# Side-chain preferences of a minibinder against a polysaccharide deacetylase

Target, a polysaccharide deacetylase family protein from Actinomycetes: MTYDDGPGEFTAGVLNELAARRASATFFLIGSRVASNAALARRMVAEGHLVGSHTWSHTALPKTTPAKAVDELRKTDAAILAATGVPVKIFRPPWGEYDESVLALAGQLAVLWDVDTFDWRQPSDDVLIGRAVNQPIPGSIVLQHDIQPNTGRTPGRIYDALLDRGFVLVNVEQLFNGQLPTSGARLSGR

Starting minibinder: MEYIGGQRLKFEGENYIIYYILQYLNGKYYFKIAIINKKDGKEYYSRYPISRELFDKLLDIFDALQ

A model of the two together, with the target as the first chain:
């Protein structure tokens, strides 16, 4: 499972449900939110989750200047390092937008997804759960947003259903067996 | 690989597998079709940009068919 746009109002509840199941996830943080939520970011790392960059201000990286793109990425890297003590190895481009120049500037793995819940469209809880549970295959990367109230309400039911299907819930580094690619883009662990 | 992403419906017949896929990427909404010939493994892929309104209606249909 992966979560964009945090830390936010529902992040702690998502972390609680992960901890209750001894599950790991990945969080792509908006850099401008990190300093005021540093305790949550530290908690993510302490509880076995991977933390990545979602840029400073959720900028479409190929649609801005190279200097602004670097600024968006490096400011976020610095804020996450300051909050967690762990260097950033991965980013998720806002809107999934990247090109070869963005990948070169980042010098980090771009992590995309092969399952999109569309939680930001505000489906019912049952619909959201169905999308998150029925679509994954081994190696899948699922996109949710822990700033969304429906995503905040549903993690326990989603995690239980995936565990019942025989999935192991891991972070992206675990997905690659501790051999995380250092550049390029990945949509899944396959 | 291109038929992965977003939400998908799989239809498997004797000779073909068909995926219908809804994807939001790069600020755009797509309807995608992937057809796999089971005998030779050849794949046929189409991607159609669609309006947000049509995407929403198709997503409701996908949810109902899951």

The site runs from the target's W95–E97 loop, along the loop carrying D114, D116 and F118, to helical residues W120, R121, V127, R131 and Q135. The binder meets it with an N-terminal loop, a β-sheet and a helix. All structures and binding changes are computed by a model, not measured.

Each candidate adds mutations to the baseline, the best design up to that point. Mutations are always in the binder, and residues numbered above 66 always belong to the target.

## The first strand and target Q135

The first candidate is R8L+Q66T. Binder R8, in the first strand, hydrogen-bonds to both the backbone and side chain of target Q135, which the C-terminal Q66 also hydrogen-bonds. Predicted affinity decreases sharply, and the model cannot place the binder reliably. Leucine has no side-chain donors to replace arginine's, though either mutation could be responsible.

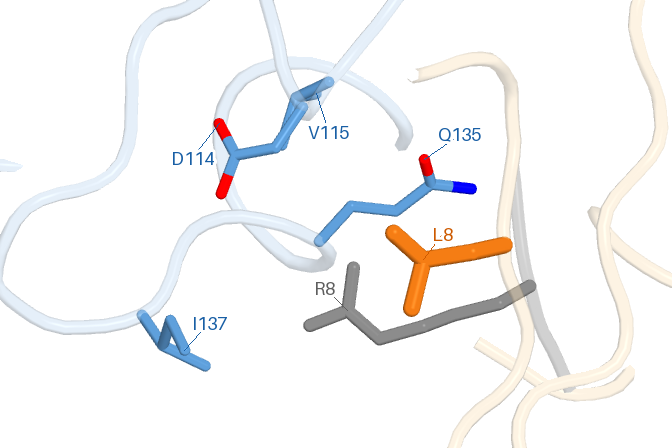
R8L near target D114, V115, Q135 and I137, with the old side chain gray, the new one orange and target residues blue. The close-ups each come from a single predicted structure, whose polar contacts are dashed; the discussion ignores those that don't recur across predictions.

R8Q+Y29L replaces the same arginine and a third-strand tyrosine that grazes target W120 and R121. The modelled interface deteriorates badly, leaving no dependable pose. Glutamine can donate hydrogen bonds but may lack the reach of arginine.

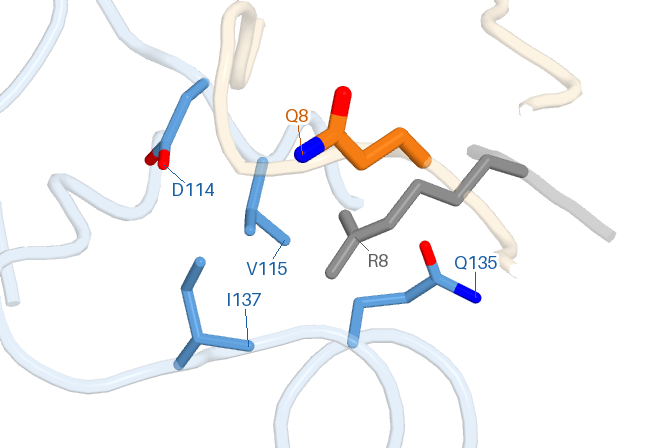
R8Q overlaid on the baseline pose, beside target D114, V115, Q135 and I137.

R8E+L25V reverses the charge beside Q135 and shortens a second-strand leucine resting on target G96. This is predicted to diminish binding greatly, with no convincing complex. Glutamate is plausibly a poor partner for backbone carbonyls and the nearby acidic D114.

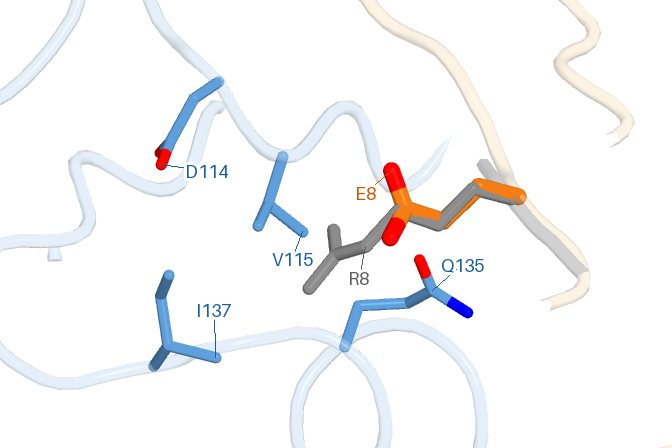
R8E overlaid on the baseline pose, with target D114, V115, Q135 and I137.

Q7L alters a first-strand glutamine that hydrogen-bonds to the target's D116 backbone and lies against F118, R131 and Q135. Predicted affinity is essentially unchanged, so the baseline stays. Leucine keeps the packing but drops the hydrogen bond, and binder L59 leaves F118. That bond appears dispensable if the space remains filled.

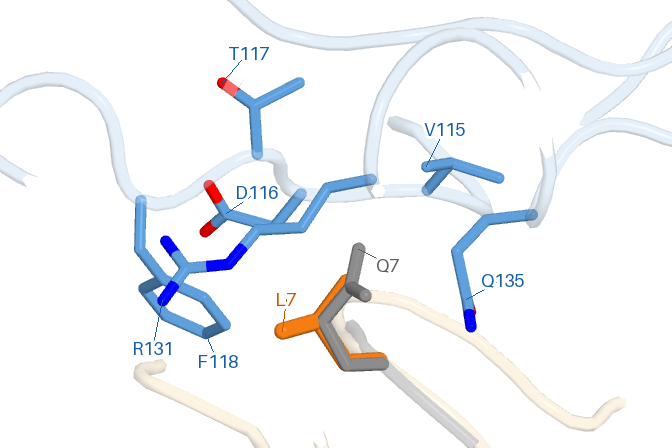
Q7L among target D116, F118, R131 and Q135.

Q7W+R8A+Y24E changes both first-strand residues and a second-strand tyrosine packed against target W95, F118 and W120. The modelled interface deteriorates severely, and the binder's position becomes uncertain. Losing arginine's donors or putting a charge against aromatic rings could each explain this.

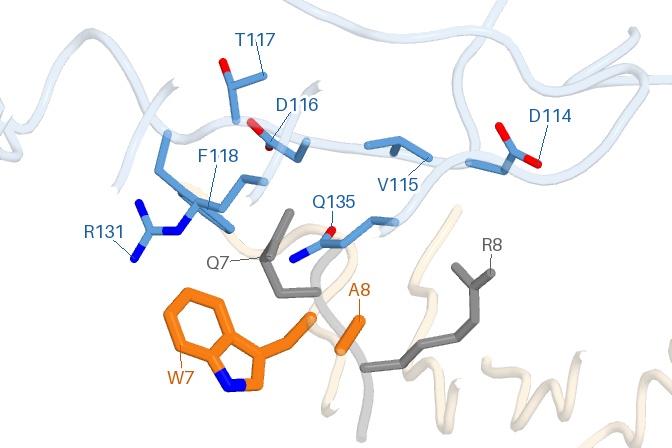
Q7W+R8A near target D114, D116, F118, R131 and Q135.

## The hairpin loop and flanking strands

G27R adds a side chain to a binder loop glycine that only brushes target W95. It is predicted to boost binding and joins the baseline. Arginine lies against W95 and forms a salt bridge with E97, gains that apparently outweigh the like charge of the target's nearby K63.

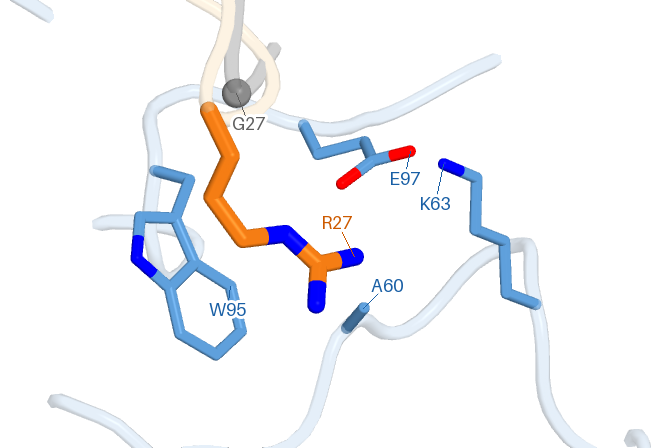
G27R with target A60, K63, W95 and E97.

Q7Y+R8Y+R27I replaces that arginine, Q7 beside F118, and R8, which in this baseline hydrogen-bonds to the backbones of D114 and Q135. Predicted affinity decreases. Y7 keeps its packing, Y8 still bonds to Q135, and I27 still meets W95. However, the E97 salt bridge and the bonds from these positions to D114 and D116 disappear, and Y24 leaves F118. These losses probably contribute together.

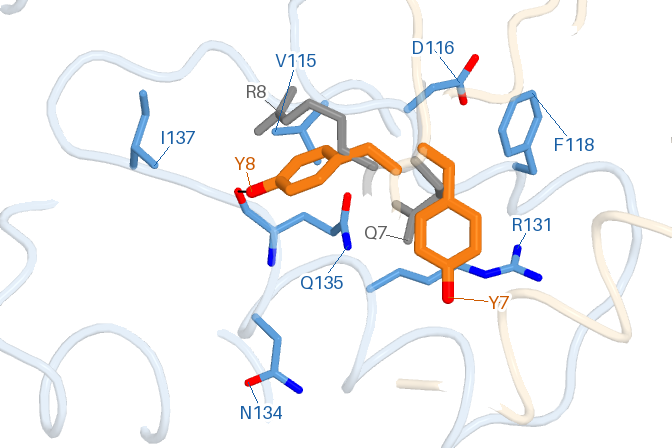
Q7Y+R8Y beside target D116, F118, R131 and Q135.

R8T+Y29V puts short, branched residues in place of the arginine bridging D114 and Q135 and the tyrosine now resting on W120. Predicted affinity decreases steeply, and no reliable pose emerges. Both replacements may be too short to reach those partners.

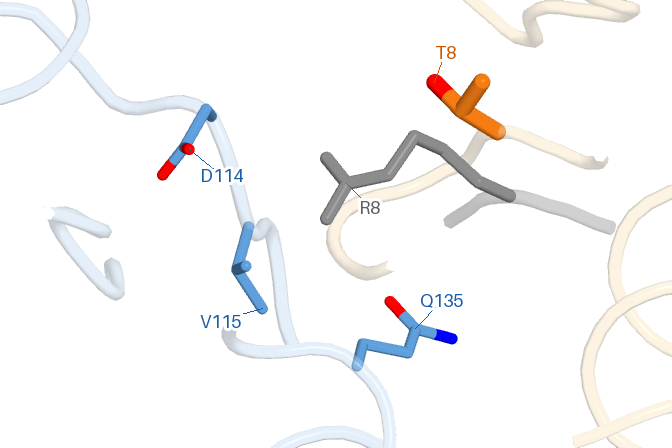
R8T near target D114, V115 and Q135.

## The N-terminal loop and target D114–D116

Y3H changes a loop residue with only marginal contact to target L187. The modelled interface holds steady, and Y3 is retained. Histidine merely skims W113 and L187, suggesting that this position contributes little.

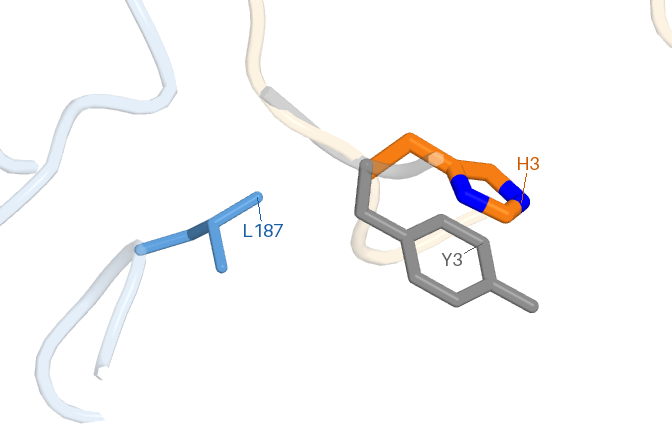
Y3H beside target L187.

G6I+R8Q replaces R8 and a loop glycine whose backbone hydrogen-bonds to that of target D116. The pair is predicted to diminish binding drastically, and the model settles on no clear arrangement. Isoleucine might hinder the close backbone approach, but every earlier candidate lacking R8 also falls behind.

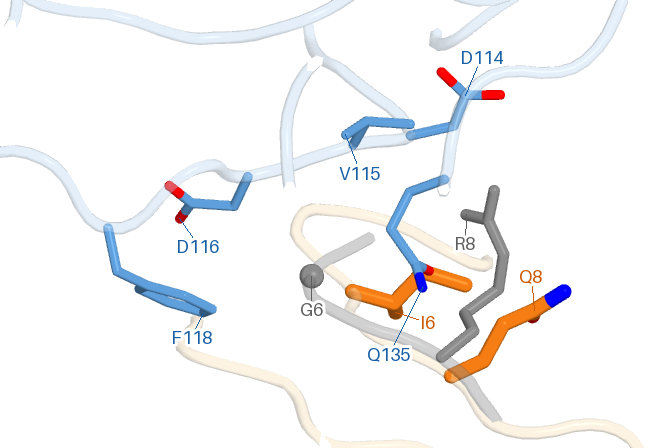
G6I+R8Q near target D114, D116, F118 and Q135.

G6Y+D63L changes the same glycine and a helix aspartate that touches target V127 and forms a salt bridge with R131. The modelled interface deteriorates greatly, without a trustworthy pose, even though R8 remains. Leucine cannot pair with R131's charge, and tyrosine may strain the loop; their effects cannot be separated.

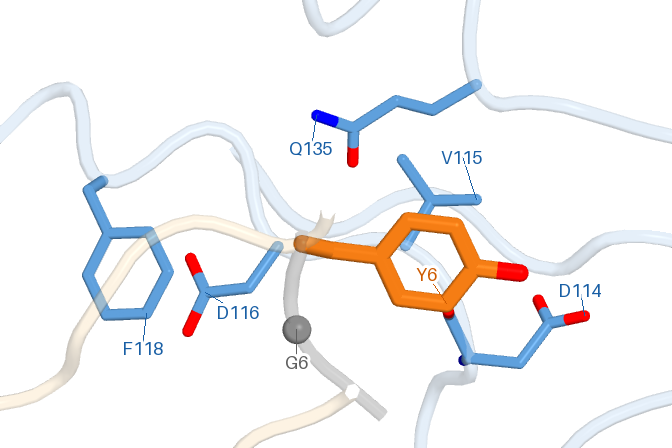
G6Y with target D114, D116, F118 and Q135.

## Around target W120 and R121

N26A+R52E changes a loop asparagine, which contacts E97 and shares a backbone hydrogen bond with W95, and a helix arginine lying against the like-charged target R121. Predicted affinity increases, and both mutations carry forward. A26 preserves the old contacts, E52 forms a salt bridge with R121, and binder Y29 gains a hydrogen bond to R121. Turning repulsion into attraction is the likely benefit, although neither mutation is tested alone.

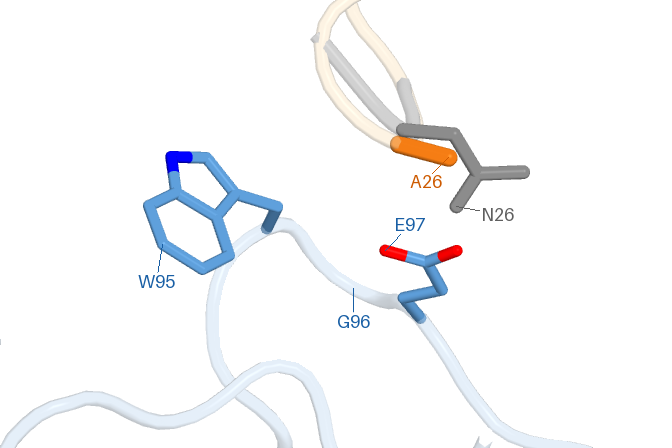
N26A beside target W95, G96 and E97.

I4S+G6R+Y24V alters a loop isoleucine loosely touching target Y98, L112, W113 and L187, the glycine paired with D116, and the tyrosine against F118 and W120. A large decrease in predicted affinity follows. S4 meets L187, and R6 keeps the backbone bond while touching D114, so glycine is not essential to that bond. V24 no longer reaches W120, and binder G5 loses a backbone bond to W113. The Y29 bond and E52 packing with R121 also go. Reduced coverage of W120 and R121 may account for part of the decline.

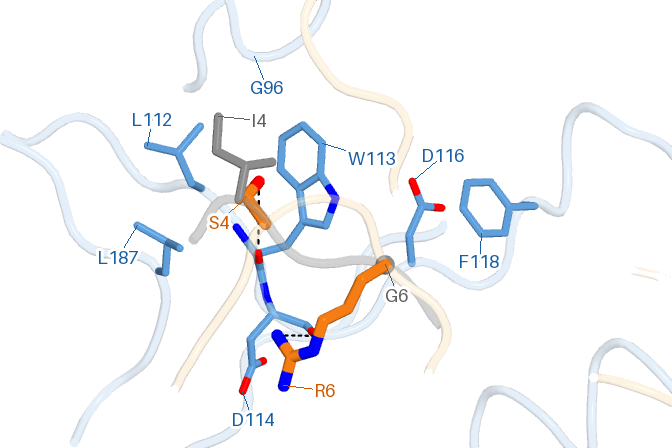
G6R+I4S with target W113, D114, D116, F118 and L187.

Y29Q removes the ring that packs on W120 and the hydroxyl that bonds to R121. This mutation is predicted to diminish binding. Glutamine makes no persistent target contact, E52 stops packing on R121, and G5 again loses its W113 bond. New contacts from binder Y3 to L112 and W113 do not compensate, suggesting that the ring, the hydroxyl or both are useful.

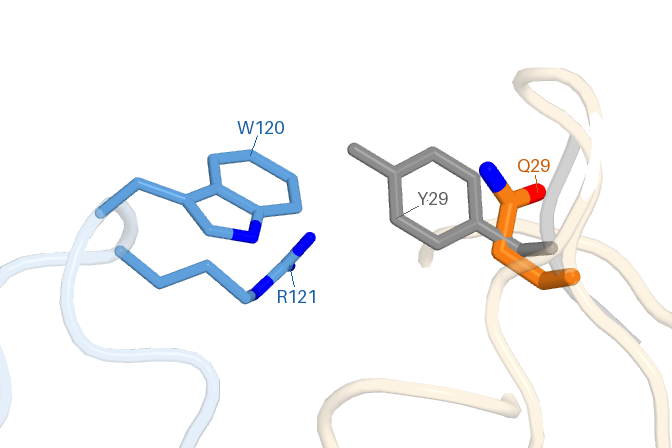
Y29Q near target W120 and R121.

I4F+Q7Y+Y29F changes the loosely engaged I4, the glutamine bonded to D116, and the same tyrosine. The modelled interface improves, and this candidate becomes the baseline. F4 reaches target I137, Y7 packs against F118, R131 and Q135, and F29 stays on W120. Binder G6 gains a backbone bond to D114 and L59 meets R121, while G5 loses its W113 bond. Better packing plausibly offsets the lost hydrogen bonds, though no single mutation can be credited. At position 29, the ring appears to matter more than the hydroxyl.

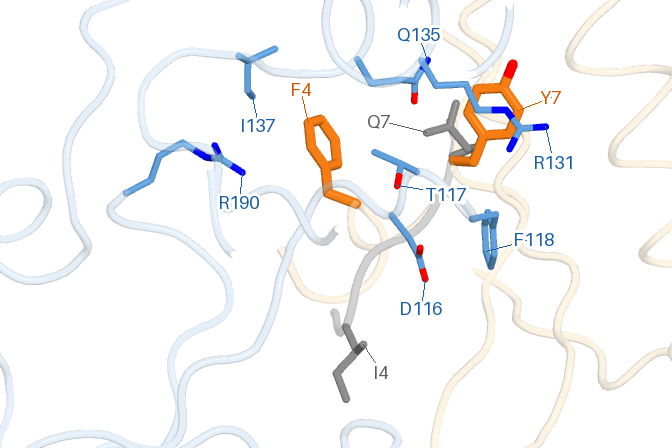
Q7Y+I4F with target D116, F118, R131, Q135 and I137.

## Across the binding face

G5Y+Y7N+E52Y replaces a loop glycine grazing W113 and D114, the tyrosine against F118, R131 and Q135, and the glutamate paired with R121. Predicted affinity decreases, and the baseline stands. Y5 contacts D114 and L187. N7 restores the D116 hydrogen bond but leaves F118 and R131, while Y52 offers R121 a hydrogen bond in place of a salt bridge. The F4–I137, G6–D116 and F29–W120 contacts vanish too. The new contacts seem insufficient to replace the lost packing and charge pairing.

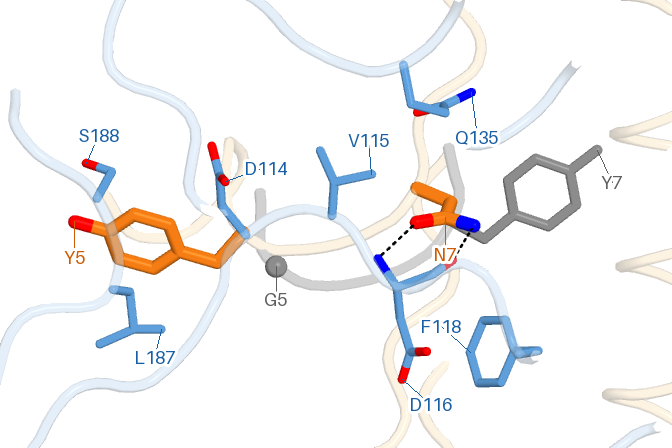
Y7N+G5Y near target D114, D116, F118, Q135 and L187.

L25I+A26Q+F29M changes the leucine on G96, the alanine beside W95 and E97, and the ring on W120. The modelled interface deteriorates, so these mutations are dropped. I25 and Q26 keep their predecessors' contacts, but M29 only grazes W120 and R121, again suggesting a preference for a ring. F4 also leaves I137 and L59 leaves R131, shifts that the local contacts do not explain.

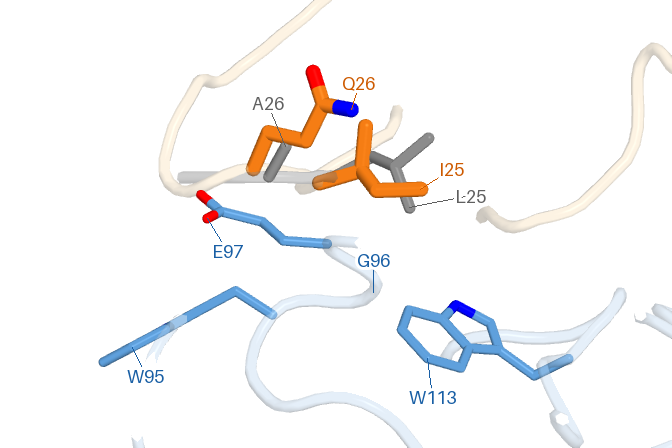
A26Q+L25I with target W95, G96, E97 and W113.

## What the target favors

The best design carries I4F+Q7Y+N26A+G27R+Y29F+R52E. Its interface is modelled with confidence, and its predicted binding is far stronger than that of the starting design.

Final sequence: MEYFGGYRLKFEGENYIIYYILQYLARKFYFKIAIINKKDGKEYYSRYPISEELFDKLLDIFDALQ

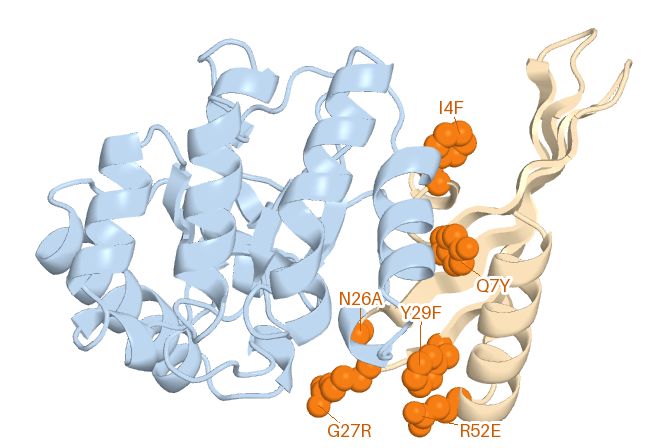
The final complex, with the target pale blue, the binder pale orange and side chains that differ from the start shown as orange spheres.

The predictions favor a binder whose G6 pairs with the target backbone at D114 and D116, with R8 bonding to D114 and Q135. Every candidate replacing either residue fares worse, although always alongside other mutations. Packing is best served by aromatic residues at binder positions 24 and 29 against W120, and a side chain large enough at position 7 to meet F118 and R131. F4 adds contact with I137, while F55 and L59, never mutated, also cover F118.

The models also favor complementary charges: binder R27 against target W95 and E97, E52 and the untested D56 against R121, and D63 against R131. Position 26 keeps its backbone bond with each side chain tried, and position 3 tolerates histidine. The predictions argue against replacing G6 or R8, removing the rings at 24 and 29, placing a positive charge opposite R121, or giving up the salt bridges.